# Side-chain preferences of a nanobody against a GFA family protein

A phenylalanine in a surface loop marked the site on the target, a GFA family protein from Paracoccaceae, with acidic and basic residues nearby. The binder was a 116-residue nanobody. All structures and outcomes below were model predictions, and none was checked by experiment.

Target sequence: MRELPEFSGRCQCGAVKYSVSAGFGKANVCFCNMCKRATGSEVPSFISVPRERVTWYGTPAVYSSSDIATRGFCAKCGTPLYYAGNDSDTWGLAAGTADVSISPDVVFYYNQHPEWLASLDDLPRPDFEASACSGDDQSA

Starting binder: QVQLQESGGGLVQAGGSLRLSCAASGNISSNKVMGWYRQAPGKEREFVAGILRTKTLYADSVKGRFTISRDNAKNTVYLQMNSLKPEDTAVYYCAAEKDPRFNFYWGQGTQVTVSS

Here is the predicted structure of the unmutated complex.
């Protein structure tokens, strides 16, 4: 965790966007089952920033994830956008929605990480990249 | 469990200076953020200044007038406030990084009142 630049992010469809002023922040990976299910990822990651530094454009849909936390997502496209403790000072922005890449500072529930993660660098990389979604995900 | 104790607030005339101090009851690693926020009546709490090791950040409204510093041996953070304006009137809160999710410990606040 250190100084973060000013950055922005959005859901996939663009209905919900945010901007974050420059300042101190912290990033995490959380391997707990709730974060995996909420994001649909085996490697969920978040950027934690004080709430006052985030300006939202559009309104995330929200649900109570547990007795102590809520999660925001885009009601139109389903993109997970944030985790927030009920008493927390921060938004935990879903890192894949941000227009910057922030290295994690901490890992929660490390013992629940997928075993294949240790082999990531060893996986084959094909000569041609096949598009997962034609046009839309790869266009400018 | 860290407790933060602010001191140095008070009444001062516009153009004057005050120095706020915030002592932590336990060791706060130099790798953890400490800082100052303020809240004026009817307004939301806003960031004033923060420090991480030697890096300092300031709200635009206080740049050039306020200086944050930290004494790690004393577990204390300071806010030197110069050229004070009536708009700086607020309760000033000390904050220290609490946990890996970037939550904070908060002090009780100290009143700063700037009269014309």
């Amino acid at each position: 965790m250190r100084e973060l630049p000013e950055f922005s992010g959005r859901c996939q469809c663009g209905a919900v966007k945010y901007s974050v002023s420059a300042g101190f922040g912290k990033a995490n990976v959380c391997f707990c089952n709730m974060c995996k299910r909420a994001t649909g990822s085996e490697v969920p990651s978040f950027i934690s920033v004080p709430r006052e530094r985030v300006t939202w454009y559009g309104t995330p849909a929200v649900y109570s994830s547990s007795d102590i936390a809520t999660r925001g997502f885009c009601a139109k496209c389903g993109t997970p956008l944030y985790y927030a403790g009920n008493d927390s000072d921060t938004w935990g922005l879903a890192a894949g929605t941000a227009d910057v890449s922030i290295s994690p500072d901490v890992v929660f529930y490390y013992n629940q990480h997928p075993e294949w993660l240790a082999s990531l660098d060893d996986l084959p990389r094909p000569d041609f990249e096949a598009s997962a979604c034609s046009g839309d995900d790869q266009s400018a | 469990q860290v407790q933060l104790q602010e001191s140095g607030g008070g009444l001062v005339q516009a153009g004057g200076s005050l120095r706020l101090s915030c002592a932590a009851s336990g060791n706060i690693s130099s790798n953890k953020v400490m800082g100052w926020y303020r809240q004026a009546p009817g307004k939301e709490r806003e960031f004033v200044a923060g420090i991480l090791r030697t890096k300092t950040l300031y709200a635009d409204s206080v740049k050039g007038r306020f200086t944050i510093s930290r004494d790690n041996a004393k577990n204390t953070v300071y806010l030197q406030m110069n050229s004070l304006k009536p708009e700086d009137t607020a309760v000033y809160y000390c904050a220290a990084e609490k946990d890996p999710r970037f939550n904070f410990y908060w002090g009780q606040g100290t009143q700063v009142t700037v009269s014309s």

Numbering was sequential along each chain, not by an antibody scheme. In the starting model, binder CDR1 and CDR2 lay against target Phe24, while CDR3 reached target Pro50, Asp89 and Phe108. Each round modified the parent sequence, meaning the best binder up to that point.

## Round 1

Following Gly50 to Arg, Lys55 to Arg and Arg101 to Glu, predicted binding was far worse than for the parent sequence. The variant could not be placed reliably. Originally, binder Gly50 grazed target Phe24, Lys55 formed a salt bridge with target Glu3, and Arg101 rested on target Phe108. Crowding at position 50 or charge reversal at 101 may have been responsible.

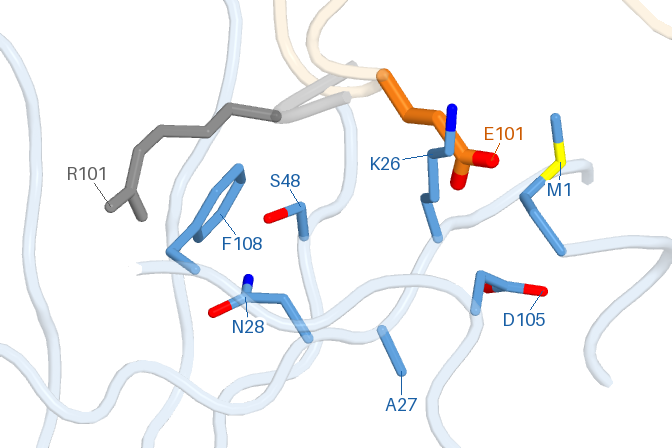
Arg101 to Glu, overlaid on the parent pose near target Lys26 and Phe108, with the old side chain gray, the new one orange and target residues blue. Only one of the repeated predictions is pictured each time, with dashes for its possible hydrogen bonds; the text follows the consensus of the predictions, so the two can differ.

## Round 2

After Ile51 to Val, Arg101 to Phe and Phe102 to Tyr, the binder likely bound much more loosely. Binder Ile51 had only brushed target Phe24, whereas Phe102 had been bedded among target residues including Phe24, Lys26 and Pro50. The new pose was too uncertain to explain the loss.

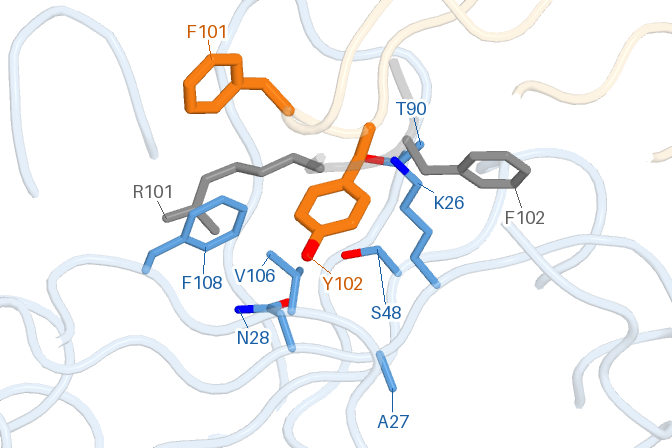
Phe102 to Tyr and Arg101 to Phe near target Lys26, Thr90 and Phe108.

## Round 3

Arg101 to Phe, Phe102 to Tyr and Phe104 to Arg presumably made the binder superior to the parent sequence. Binder Phe101 kept the backbone hydrogen bond to target Thr90 and the packing on target Phe108, while Tyr102 lost touch with target Lys26, Ser48 and Thr90. In CDR3, Arg104 still lay against target Pro50 but added salt bridges to target Glu52 and Asp89.

Because round 2 shared the other two substitutions, the difference lay in adding Arg104, keeping Ile51, or both. A cation plausibly suited this acidic patch better than a phenyl ring. The variant became the parent sequence.

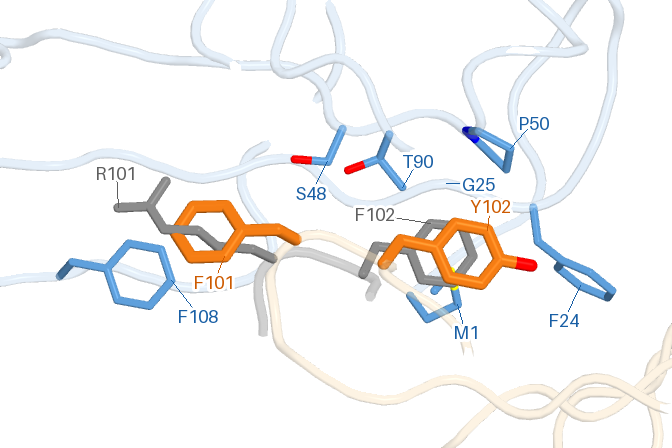
Phe102 to Tyr and Arg101 to Phe near target Phe24, Pro50 and Phe108.

## Round 4

The variant with Gly50 to Tyr, Lys55 to Val and Asn103 to Thr was predicted to be much the weaker binder. No dependable complex emerged. Valine could not reproduce the salt bridge from binder Lys55 to target Glu3, and threonine may have disturbed the hydrogen bonds from binder Asn103 to target Ser88 and the Asp89 backbone.

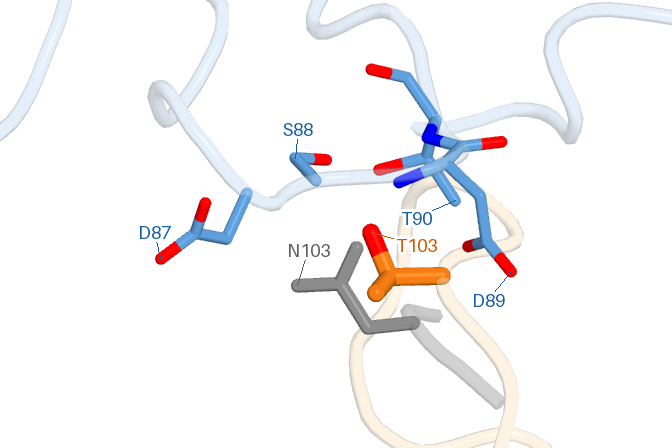
Asn103 to Thr, overlaid on the parent pose near target Ser88 and Asp89.

## Round 5

The modelled outcome of Leu52 to Trp and Pro100 to Glu was a large gain in binding. Binder Pro100 had touched target Phe108; Glu100 kept that contact, reached target Val106 and formed a salt bridge with target Lys26. Glutamate presumably suited a spot where its methylenes could meet nonpolar residues and its carboxylate a lysine.

In CDR2, Trp52 stayed on target Phe24 but exchanged target Met1 for Arg2, which also gained a salt bridge with binder Glu97 and a backbone hydrogen bond with binder Asn31. Both substitutions were carried forward.

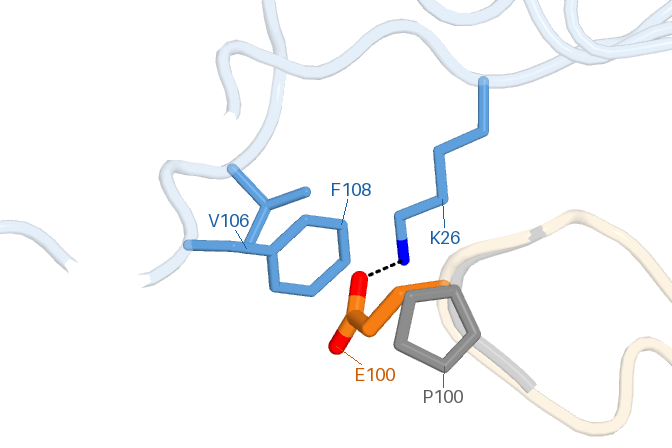
Pro100 to Glu near target Lys26, Val106 and Phe108.

## Round 6

Following Trp52 to Leu and Tyr102 to Phe, the target was expected to be bound better than by the parent sequence. Both reversions kept the same partners: target Arg2 and Phe24 for binder Leu52, and target Phe24, Gly25, Lys26 and Pro50 for binder Phe102. Binder Arg104 picked up a hydrogen bond to the target Asp89 backbone, but contacts otherwise explained little. The result suggested that Glu100 had driven the previous gain. This variant became the parent sequence.

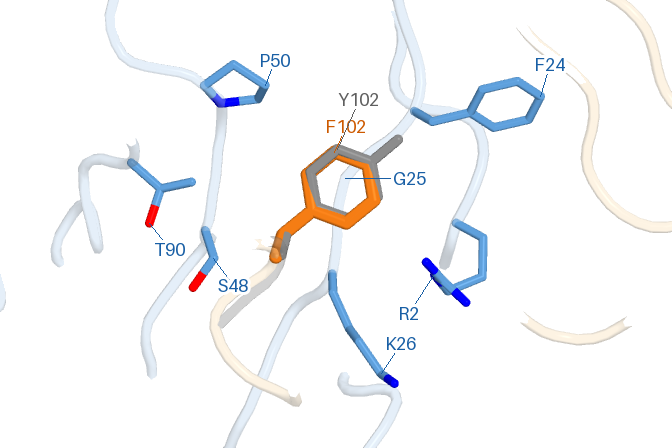
Tyr102 to Phe near target Phe24, Lys26 and Pro50.

## Round 7

After Gly50 to Val and Ile51 to Val, the binder likely bound far more loosely. Binder Val50 now pressed on target Phe24, which Val51 still only skimmed. However, target Arg2 lost binder Leu52 and the Glu97 salt bridge, and target Lys26 lost binder Phe102. The added CDR2 bulk may have shifted the interface.

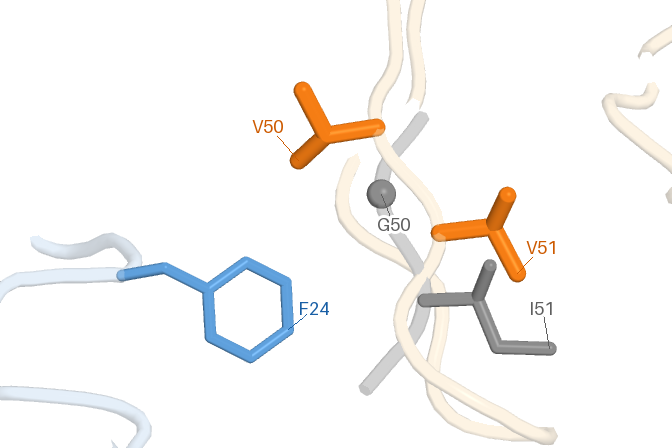
Gly50 to Val and Ile51 to Val near target Phe24.

## Round 8

Gly50 to Tyr, Glu97 to Thr and Asn103 to Ser presumably left the binder far inferior to the parent sequence. Its position was unresolved. Binder Glu97 had bridged target Arg2 and Lys26, which a neutral threonine could not do, and serine may have been too short to replace the Asn103 hydrogen bonds.

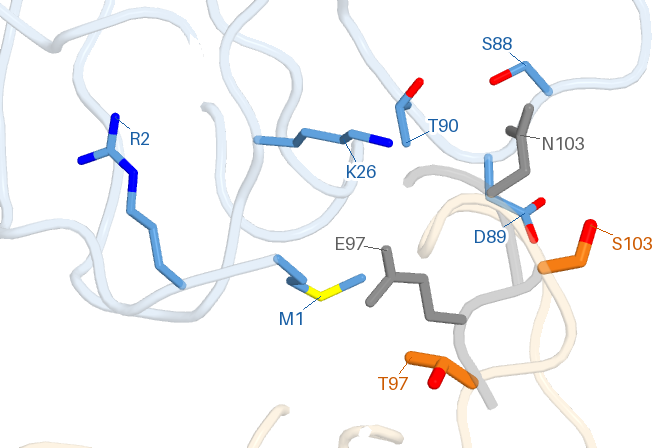
Asn103 to Ser and Glu97 to Thr near target Arg2, Lys26 and Ser88.

## Round 9

The variant carrying Gly50 to Leu, Leu57 to Trp and Phe102 to Trp was computed to be a far weaker binder. It lacked a trustworthy pose. Binder Leu57 had lain against target Glu3, Gly23 and Phe24. All three substitutions enlarged side chains around target Phe24, suggesting overcrowding.

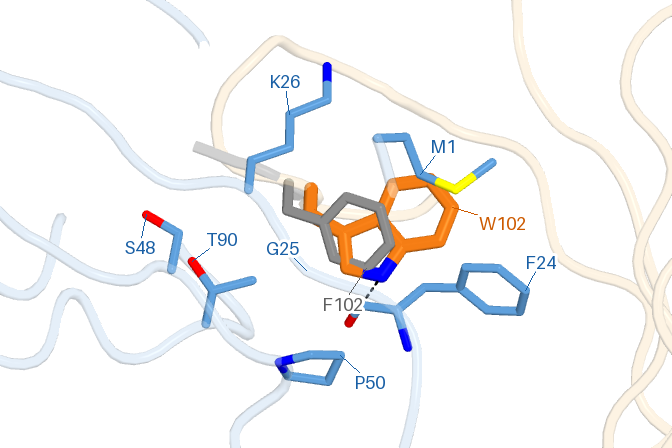
Phe102 to Trp near target Phe24, Lys26 and Pro50.

## Round 10

The predicted outcome of Lys55 to Arg and Phe102 to Ile was a large loss of binding. The arrangement of the chains was uncertain. Arginine preserved the charge that had paired with target Glu3, so the likelier cause was exchanging the flat ring beside target Gly25 and Pro50 for a branched chain.

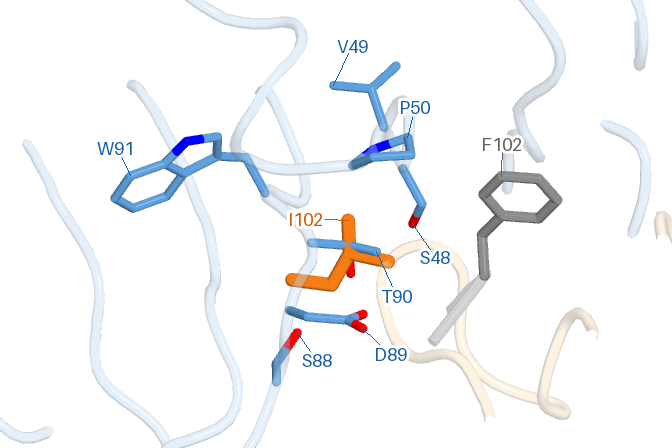
Phe102 to Ile, overlaid on the parent pose near target Ser48, Pro50 and Thr90.

## Round 11

Following Asn31 to Asp, Phe102 to Ile and Asn103 to Asp, modelled binding was much poorer than for the parent sequence. No reliable geometry was found. Binder Asn31, in CDR1, had met target Arg2 through a backbone hydrogen bond that aspartate could in principle retain. The missing ring, or repulsion between binder Asp103 and target Asp89, seemed more plausible causes.

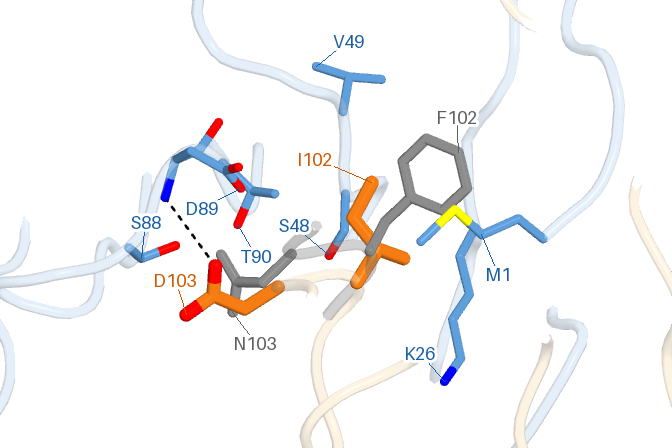
Phe102 to Ile and Asn103 to Asp near target Lys26, Ser88 and Asp89.

## Round 12

After Val33 to Ile, Ile51 to Trp and Phe102 to Val, the binder likely held the target far less tightly. Its placement was doubtful. Binder Val33 and Phe102 had both rested against target Phe24, and enlarging one while shrinking the other may have spoiled the fit, as might the bulky Trp51.

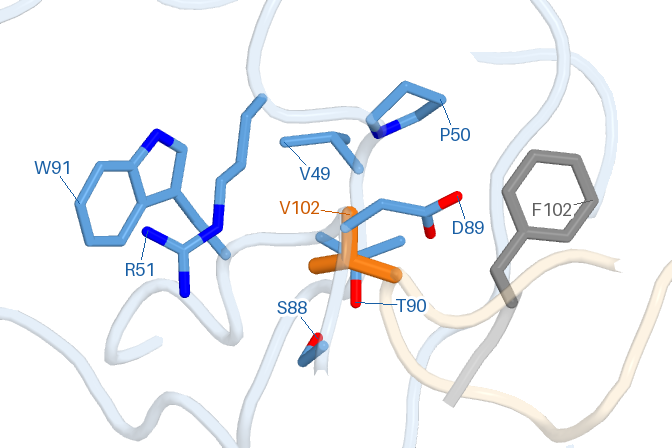
Phe102 to Val, overlaid on the parent pose near target Pro50 and Thr90.

## Round 13

Ile51 to Phe, Phe102 to Val and Asn103 to Asp presumably made the binder markedly inferior to the parent sequence. The complex was poorly defined. Valine probably could not span the surface from target Phe24 to Pro50, and aspartate lacked the amide hydrogen-bond donor of binder Asn103.

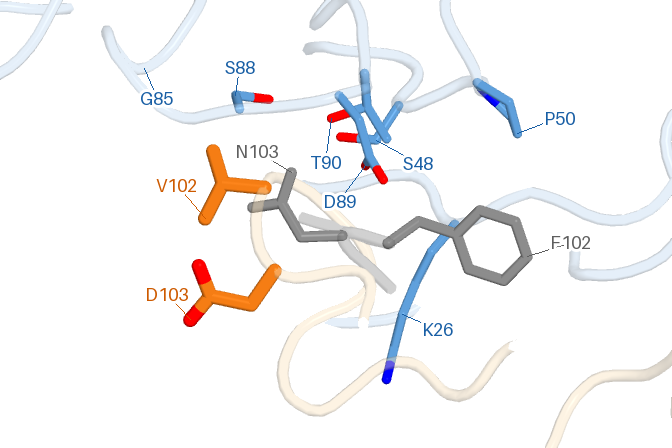
Phe102 to Val and Asn103 to Asp, overlaid on the parent pose near target Pro50, Ser88 and Asp89.

## Round 14

The variant with Phe101 to Arg and Arg104 to Leu was predicted to be the weaker binder. Binder Arg101 kept target Thr90 and Phe108 and added target Ser48 and Tyr83. Binder Leu104 held a backbone hydrogen bond to target Asp89 but lost the Pro50 packing and the salt bridges to Glu52 and Asp89. The loss of charge at 104 was therefore the likelier cause.

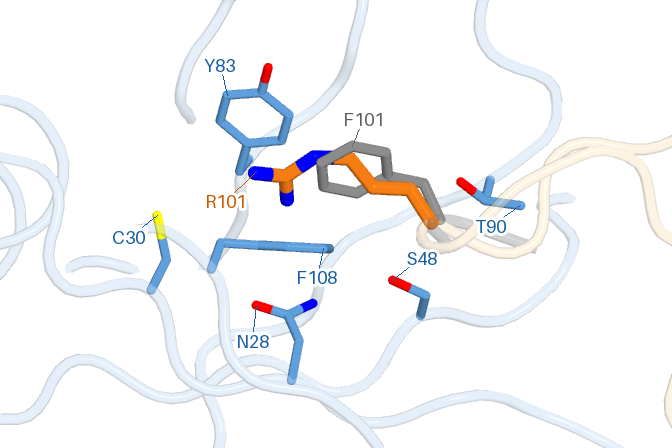
Phe101 to Arg near target Ser48, Tyr83, Thr90 and Phe108.

## Round 15

The computed outcome of Leu52 to Pro and Leu57 to Glu was a steep loss of binding. No pose could be trusted. Both CDR2 leucines had covered target Phe24. Proline may have distorted the binder backbone, and glutamate may have been repelled by target Glu3.

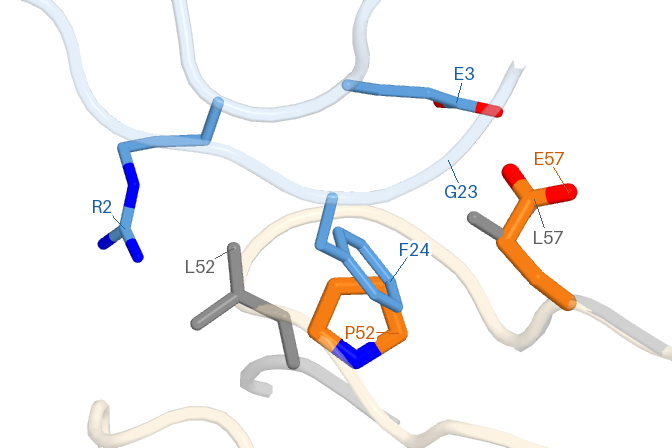
Leu57 to Glu and Leu52 to Pro, overlaid on the parent pose near target Glu3 and Phe24.

## Round 16

Following Asp99 to Leu and Asn103 to Pro, the target was expected to be bound far worse than by the parent sequence. The binding mode was unclear. Binder Asp99 had made only glancing contact with target Lys26, whereas proline removed the amide that had gripped target Ser88 and Asp89 and may have strained CDR3.

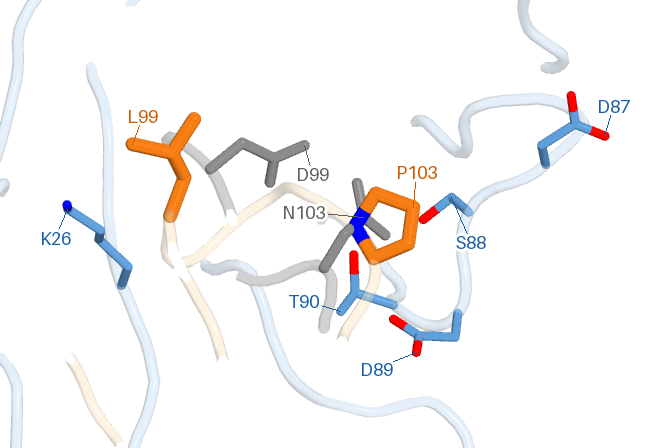
Asn103 to Pro and Asp99 to Leu, overlaid on the parent pose near target Lys26, Ser88 and Asp89.

## Round 17

After Asp99 to Glu, Glu100 to Tyr and Phe101 to Tyr, the binder likely bound much more weakly. The model did not settle on a position. Two substitutions were conservative, but binder Tyr100 could not form the salt bridge to target Lys26 and may have crowded target Val106 and Phe108.

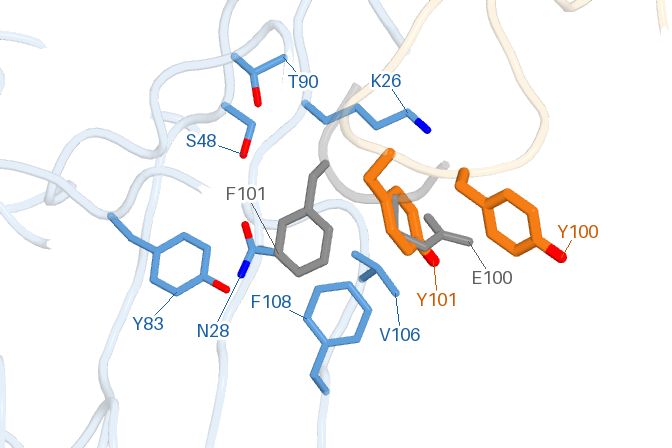
Phe101 to Tyr and Glu100 to Tyr near target Lys26, Val106 and Phe108.

## Round 18

Glu100 to Ser and Arg104 to Lys presumably made the binder far inferior to the parent sequence. New contacts could not be assigned with confidence. Serine lacked the charge and reach to engage target Lys26, and lysine may have spanned target Glu52 and Asp89 less well than the broader guanidinium group.

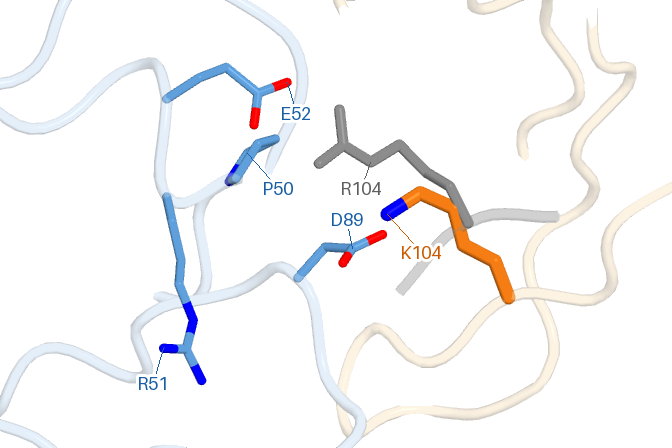
Arg104 to Lys near target Pro50, Glu52 and Asp89.

## Final design and target preferences

The round 6 design was best overall, with a confidently modelled interface and far better predicted binding than the start. Its net substitutions were Pro100 to Glu, Arg101 to Phe and Phe104 to Arg.

Final binder: QVQLQESGGGLVQAGGSLRLSCAASGNISSNKVMGWYRQAPGKEREFVAGILRTKTLYADSVKGRFTISRDNAKNTVYLQMNSLKPEDTAVYYCAAEKDEFFNRYWGQGTQVTVSS

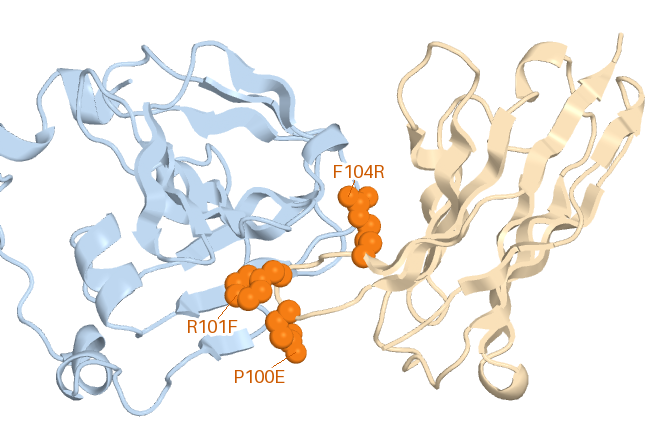
The final complex, with the target pale blue, the binder pale orange and side chains that differ from the start as orange spheres.

The predictions favored a nonpolar core edged by complementary charges. Binder Val33, Leu52, Leu57 and Phe102 surrounded target Phe24, and binder Phe101 met target Phe108. Acidic binder residues at 97 and 100 served target Lys26, with Glu97 also reaching Arg2. Binder Lys55 paired with target Glu3, and binder Arg104 with target Glu52 and Asp89. Binder Asn103 and framework Trp106 supplied hydrogen bonds to the target Ser88–Asp89 loop.

Because substitutions always came in groups, individual preferences remained inferences. The predictions argued against adding a side chain at binder Gly50, replacing Ile51 or Asn103, placing aliphatic residues or tryptophan at 102, and removing the charges at 55, 97, 100 or 104.